A histidine in a loop of the target, a DUF6998 domain-containing protein from a Chloroflexia bacterium, sat where the first and third helices of an 86-residue minibinder converged. The structures and outcomes described here were all computed, with no affinity measurements behind them.

Target sequence: MDELRARKLIRSANNPVADYAEGLVAAKLDLTLAPGATPGYDAIGRDGTKYQIKARRLRPERPSRQLSAIRNLEKGSFDQLIVVLFDQTFNIEEMWQLPFDVVRDYATYRSHVNAHILNARGAVLADPRSRRLV

Starting binder: SEYEQLRGLYLDLKRLLGAFQATLDRLVAAGDIPGIERFKAEGLARYERMKAAQKDRPDFVAEIQEFEDEFEDIADNYIFLLRAAQ

Backbone model:
């Protein structure tokens, strides 16, 4: 990763893993990133497909694959979820594409958070509708 | 109720992480890696005191631990990225 990418990520201090992942996914899938305040999706494809992008840096001491909370899942604001799992040096270890229906079927509601939580492991990744991109 | 207490804790932790993020934003903009390391240590110590205060309530400790892990990850990710930009 070059200095310009690192400095761009630094400038977006609120969520550096997310910003980095969005750039990589947009380049790989030829997506247009949504404006920063766009609710419900992060990017849109040439065919109008709406993408949510979630990422996590995996570290041996904290091997959790839990993704950040999914707000208002019931609104169906995205068509596809892209999950990026980075290794500890920020190289892509895994990248998955999960259709909205898969996310809805496997995510669990947590009442005190008022949001759905998805763990990027096990049955959701084995679902025949899920596709590994990396 | 225990649900209302857990939700109250969650909202307090969200607000605290937001405040921590504001300080991190300033330190990152300055490129101040030693400042981030000191702030990380201070924040972790605060989360540890909060967990000690809740030692008889494992679900509350677990909630605090999730926010502590998130804070540590954010700080460590910024340190890594700032060093990589050198």
């Amino acid at each position: 990763m070059d200095e310009l990418r690192a400095r761009k990520l630094i400038r977006s201090a609120n969520n550096p893993v997310a910003d980095y992942a969005e750039g990589l996914v947009a380049a790989k899938l030829d997506l247009t990133l949504a404006p920063g305040a766009t609710p419900g999706y992060d990017a849109i494809g040439r065919d109008g497909t709406k993408y949510q992008i979630k990422a996590r840096r995996l570290r041996p001491e904290r091997p959790s694959r839990q993704l950040s909370a999914i707000r208002n899942l019931e609104k169906g604001s995205f068509d596809q979820l892209i999950v990026v799992l980075f290794d500890q040096t920020f190289n892509i270890e895994e990248m998955w594409q999960l259709p909205f229906d898969v996310v809805r079927d496997y995510a669990t509601y947590r009442s005190h958070v008022n949001a759905h939580i998805l763990n990027a492991r096990g049955a959701v990744l084995a679902d025949p509708r899920s596709r590994r991109l990396v | 109720s225990e649900y209302e207490q857990l939700r109250g804790l969650y909202l307090d932790l969200k607000r605290l992480l937001g405040a921590f993020q504001a300080t991190l934003d300033r330190l990152v903009a300055a490129g101040d890696i030693p400042g981030i390391e000191r702030f990380k240590a201070e924040g972790l110590a605060r989360y540890e005191r909060m967990k000690a205060a809740q030692k008889d309530r494992p679900d509350f400790v677990a909630e605090i631990q999730e926010f502590e892990d998130e804070f540590e990850d954010i700080a460590d990710n910024y340190i890594f990225l700032l060093r990589a930009a050198q």

That histidine, H112, met binder residues Y3, L6, R7, Y10 and E63. Farther along, helix 3 ran past the target's R57, R59 and R62 toward its F90.

## Step 1: D76S and F80L

On helix 3, D76 formed a salt bridge with target R59, and F80 rested against target T89 and F90. Changing both was predicted to be harmless, though no better, so the start remained the running best. S76 only grazed the arginines, while L80 lay against target R57 and F90. Binder E72 picked up a bridge to R59, which may have compensated.

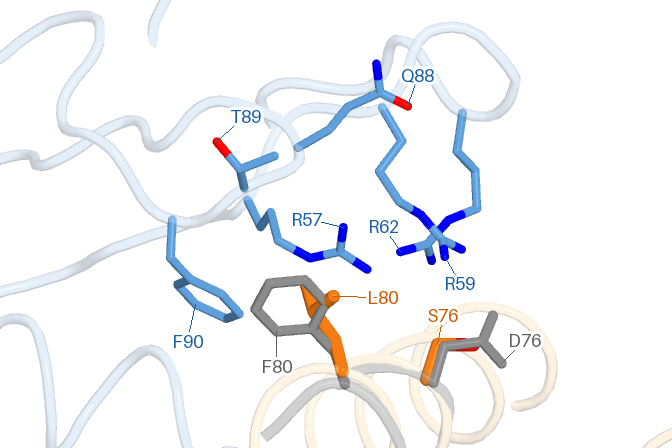
D76S and F80L near target R57, R59 and F90, with old side chains in gray, new ones in orange and target residues in blue. Each close-up shows one of several predicted models, with close polar atoms joined by dashes; the text follows the consensus of the predictions, so the two can differ.

## Step 2: D76Y and L81Y

Tyrosines replaced D76, the partner of target R59, and L81, which touched target L9. Predicted affinity decreased sharply. Y76 met target R57 and F90, and Y81 reached target L4, L9 and Y20, but the binder shifted. The two rings may have been too bulky for the original placement, or the lost charge may have mattered.

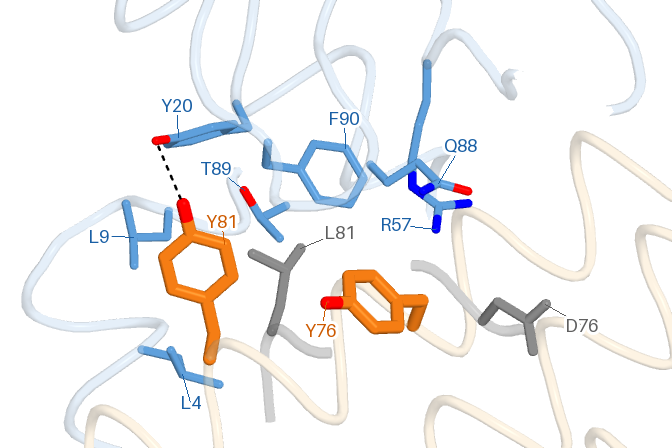
D76Y and L81Y among target L4, L9, Y20, R57 and F90.

## Step 3: D73S

Midway along helix 3, D73 paired with target R59 and R62. Serine here was predicted to diminish binding. It hardly reached R59, and new bridges from binder D69 and E72 did not make up the difference, suggesting that the arginines favored a carboxylate at this particular spot.

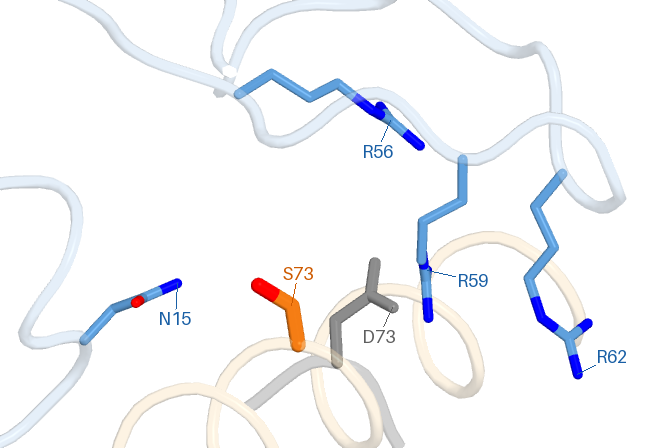
D73S beside target R56, R59 and R62.

## Step 4: E72Y

Binder E72 lay against target R62 in a salt bridge. Tyrosine was predicted to boost binding, and this design became the running best. Y72 contacted target R59, E61 and R62 and hydrogen-bonded to E61. Binder E68 and D69 now bridged to R62 as D73 let go of it, and D76 bridged to target R57. Both the ring's broad surface and the rearranged pairs could have contributed.

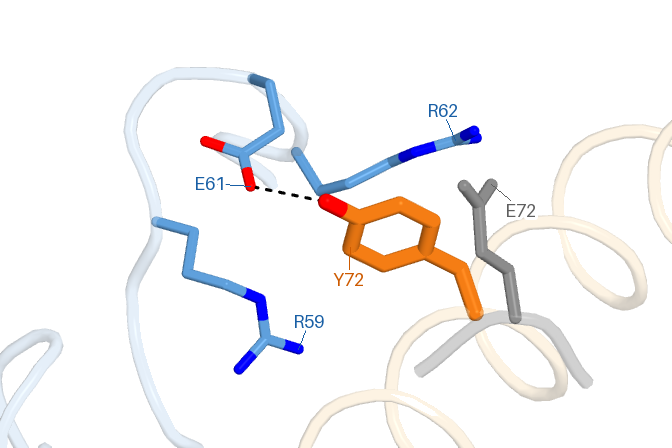
E72Y with target R59, E61 and R62.

## Step 5: A62D

Binder A62, on helix 3, had no lasting contact with the target. Aspartate left predicted affinity about the same and was not kept. It found no partner either, so its charge was probably too remote to matter.

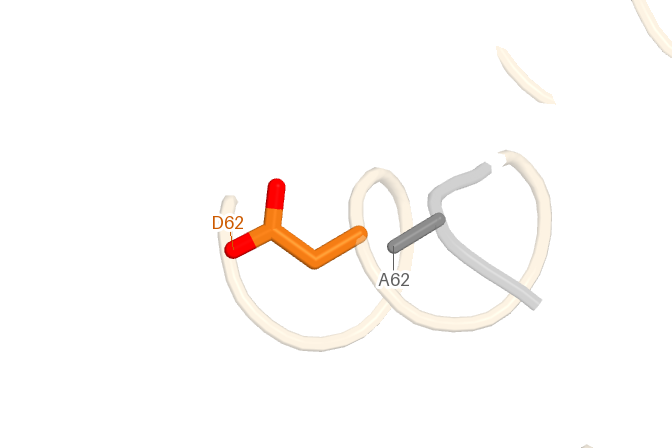
A62D, with no target residue near enough to draw.

## Step 6: Y3R and D25E

On helix 1, Y3 leaned on target S111 and H112, while D25 had no consistent contact in the running best. The pair was predicted to be harmless but was not adopted. R3 only skimmed that loop, and E25 brushed target A13. The aromatic ring at position 3 appeared dispensable, at least in this combination.

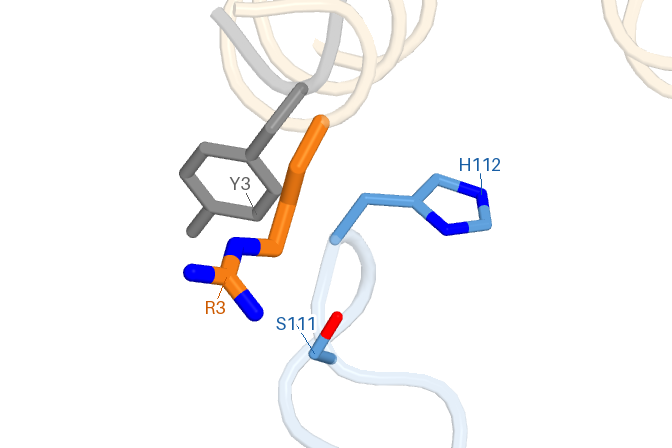
Y3R next to target S111 and H112.

## Step 7: R7E and F80L

Binder R7 lay along target H112 and hydrogen-bonded to its backbone, while F80 touched target R57, T89 and F90. These changes were predicted to be very harmful. E7 scarcely met H112, and L80 retained only F90. Since F80L had been tolerated in step 1, suspicion fell on R7E, as glutamate cannot replace arginine as a hydrogen-bond donor. Neither change was tested alone, however.

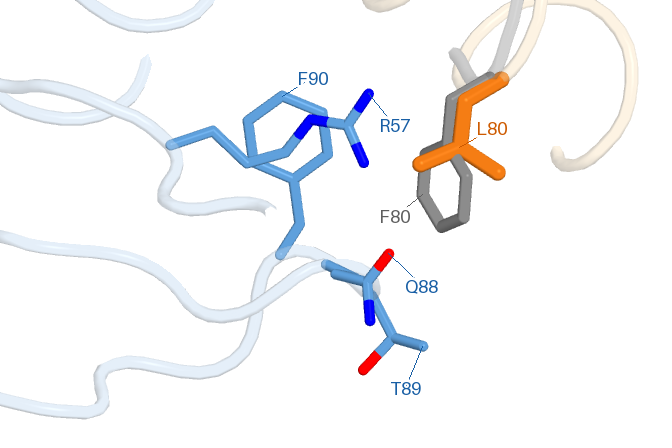
F80L near target R57, T89 and F90.

## Step 8: K14E and N77L

On helix 1, K14 held its positive charge close to target R71. On helix 3, N77 hydrogen-bonded to target N15, R57 and R59 and touched P16 and F90. Predicted affinity increased, and both changes joined E72Y in the running best.

E14 formed salt bridges with target K8 and R71, and L77 settled among target P16, V17, Y20 and F90. The binder also shifted, its E66 leaving target R110 and Q66 for R56 and S64. Relieving repulsion and covering a hydrophobic patch were both plausible reasons, and this step could not separate them.

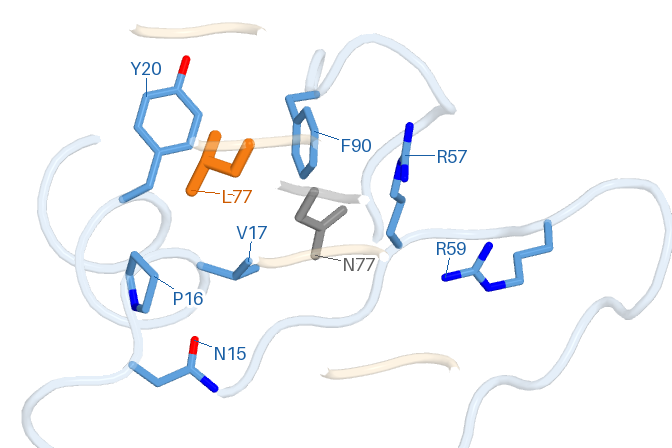
N77L among target P16, V17, Y20, R57 and F90.

## Step 9: F67L

Binder F67, on helix 3, made no sustained target contact. Leucine was predicted to diminish binding greatly. It made none either, but the binder moved, and its Y3 and L6 lost their hold on the target's H112 loop. Phenylalanine may have braced the helices in the arrangement that this interface required.

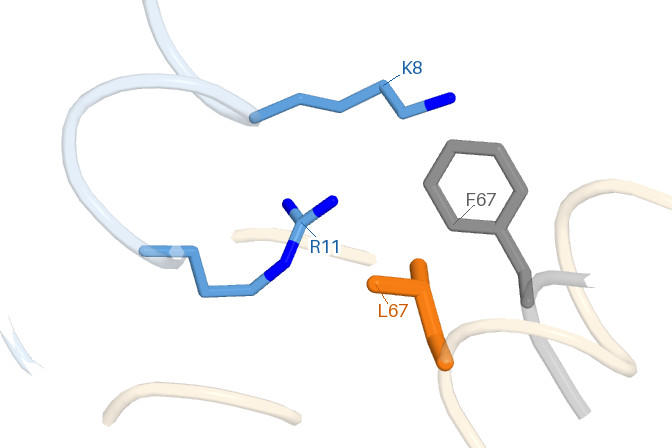
F67L with target K8 and R11.

## Step 10: G31A

G31 sat in a binder loop without a regular target partner. Alanine made little difference to predicted affinity, and glycine stayed. A31 also remained off the interface, and an added contact between binder E63 and target H112 brought no evident benefit.

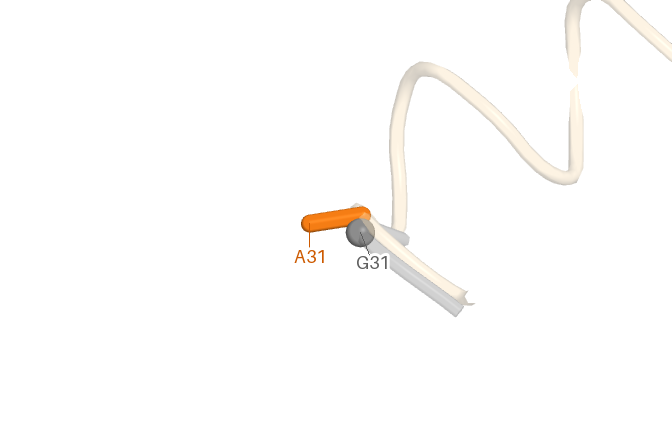
G31A, with no target residue within drawing distance.

## Step 11: E14L

Binder E14 bridged target K8 and R71. Leucine was predicted to be harmless, though the running best kept glutamate. L14 had no persistent contact, so those bridges seemed to be worth little. The gain in step 8 therefore more likely came from removing the lysine, adding L77, or both.

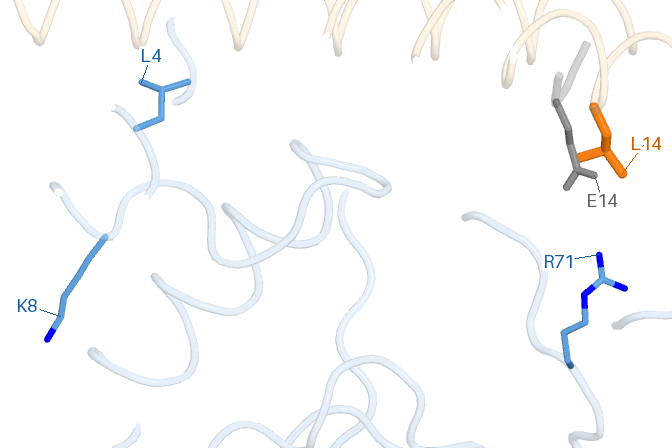
E14L near target L4, K8 and R71.

## Step 12: Y72A

In the running best, binder Y72 now only grazed target R57 and R59. Predicted affinity held steady with alanine, and tyrosine was retained. A72 made similarly faint contact. Whatever the ring had offered in step 4 had apparently faded after the binder shifted in step 8.

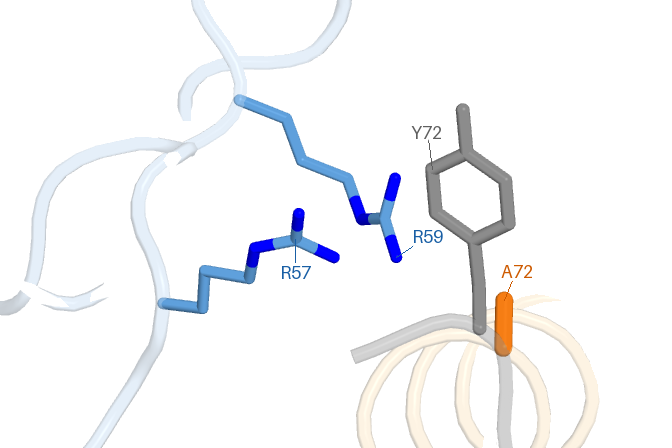
Y72A beside target R57 and R59.

## Step 13: L11F and D69T

Binder L11 had no stable target contact, whereas D69 bridged target R56, R59 and R62 and had a backbone hydrogen bond with R59. Together the changes were predicted to be harmful. F11 reached target L4 and R7, but T69 was left at the fringe of the arginine cluster. Losing the carboxylate was the likelier cause, although a cost from F11 could not be excluded.

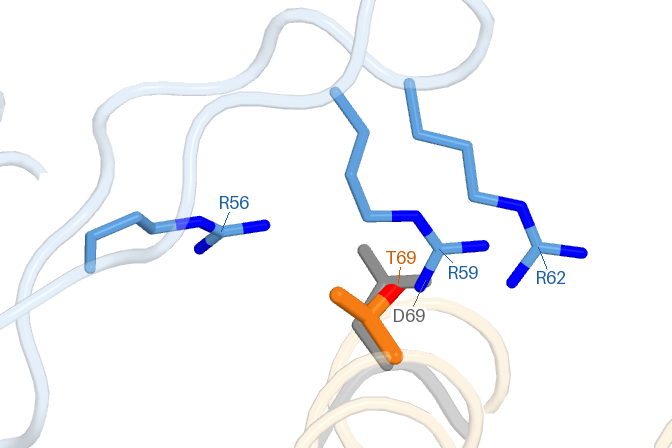
D69T with target R56, R59 and R62.

## Step 14: D73V

By now binder D73 paired with target R57 and R59. With valine, predicted affinity decreased. V73 nestled against target V17, R57 and F90, but this nonpolar contact apparently could not repay the lost salt bridges, consistent with the serine result.

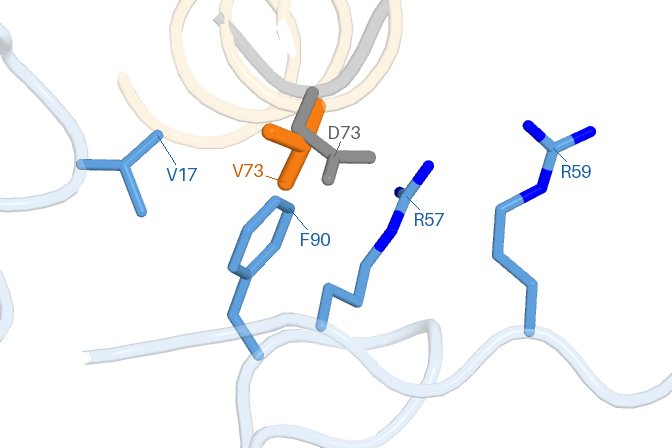
D73V among target V17, R57, R59 and F90.

## Step 15: Q65W

Binder Q65, on helix 3, rested against target R62. Tryptophan was predicted to neither boost nor diminish binding and was not carried forward. It touched the same arginine, while binder Y10 lost its hydrogen bond to target R71 and other contacts appeared elsewhere. The larger surface seemed to offer no net advantage.

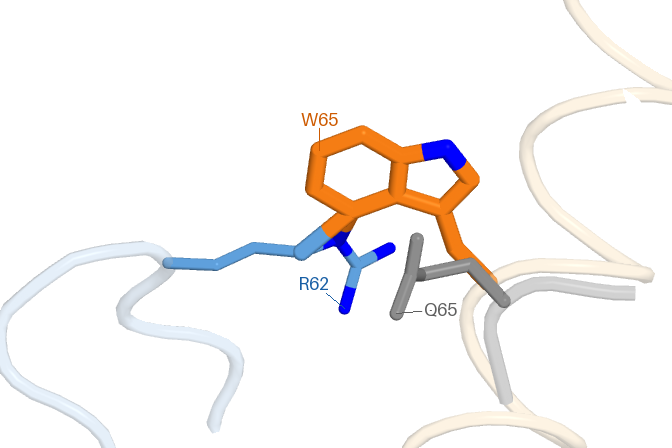
Q65W next to target R62.

## Step 16: Q65R

The same glutamine, in contact with target R62, was changed to arginine. This was predicted to be harmless, and the running best stood. R65 put a positive charge near R62, a repulsion that two long, flexible side chains could perhaps accommodate.

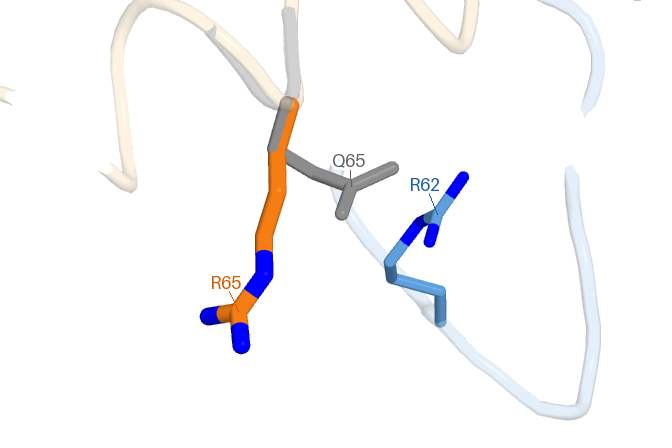
Q65R next to target R62.

## Step 17: E63Q and D73G

Binder E63 hydrogen-bonded to target H112, and D73 bridged target R57 and R59. The combination was predicted to diminish binding. Q63 preserved the hydrogen bond, while G73 made only marginal contact. Given the serine and valine results, the missing aspartate was the probable cause, and glycine may also have loosened the helix.

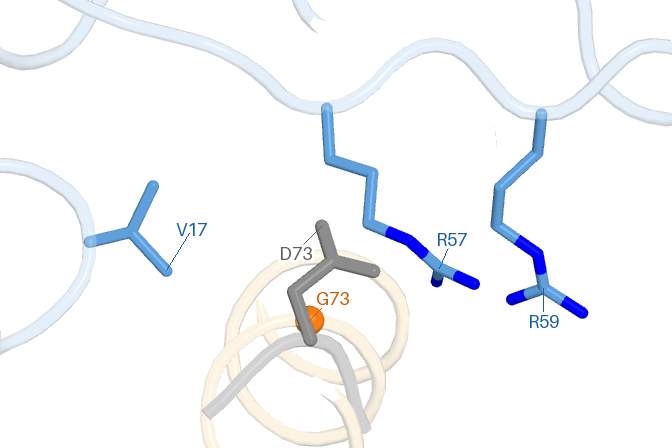
D73G near target V17, R57 and R59.

## The best design and what the target favored

The best design overall came from step 8. It carried K14E, E72Y and N77L, and was predicted to bind far better than the start.

Final binder: SEYEQLRGLYLDLERLLGAFQATLDRLVAAGDIPGIERFKAEGLARYERMKAAQKDRPDFVAEIQEFEDEFYDIADLYIFLLRAAQ

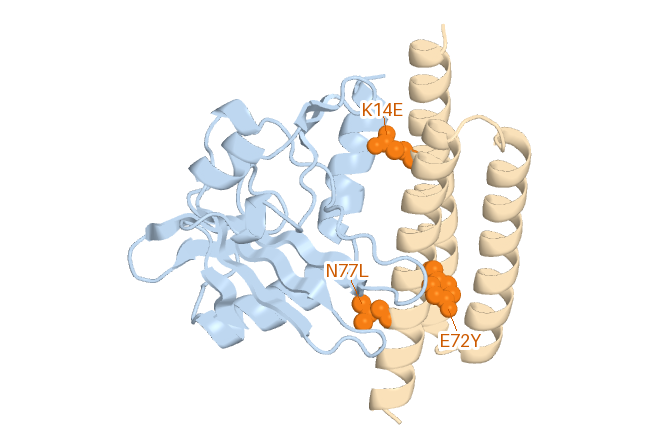
The final complex, with the target in pale blue, the binder in pale orange and side chains that differ from the start as orange spheres.

The predictions favored an acidic face on helix 3 against target R56, R57, R59 and R62. Aspartate at binder position 73 had the strongest support, with D69 implicated by a paired change. Leucine at 77 on the target's hydrophobic patch and the removal of lysine at 14 were favored together, and either glutamate or leucine served at 14. At the target's H112 loop, binder R7 and its hydrogen bond appeared important, while phenylalanine at 67 seemed to support the interface indirectly.

Binder positions 31, 62 and 65 tolerated what was tried, as did 72 in the final arrangement. The predictions argued against removing the central aspartates, shrinking F67, placing tyrosines at both 76 and 81, and probably reversing the charge at 7.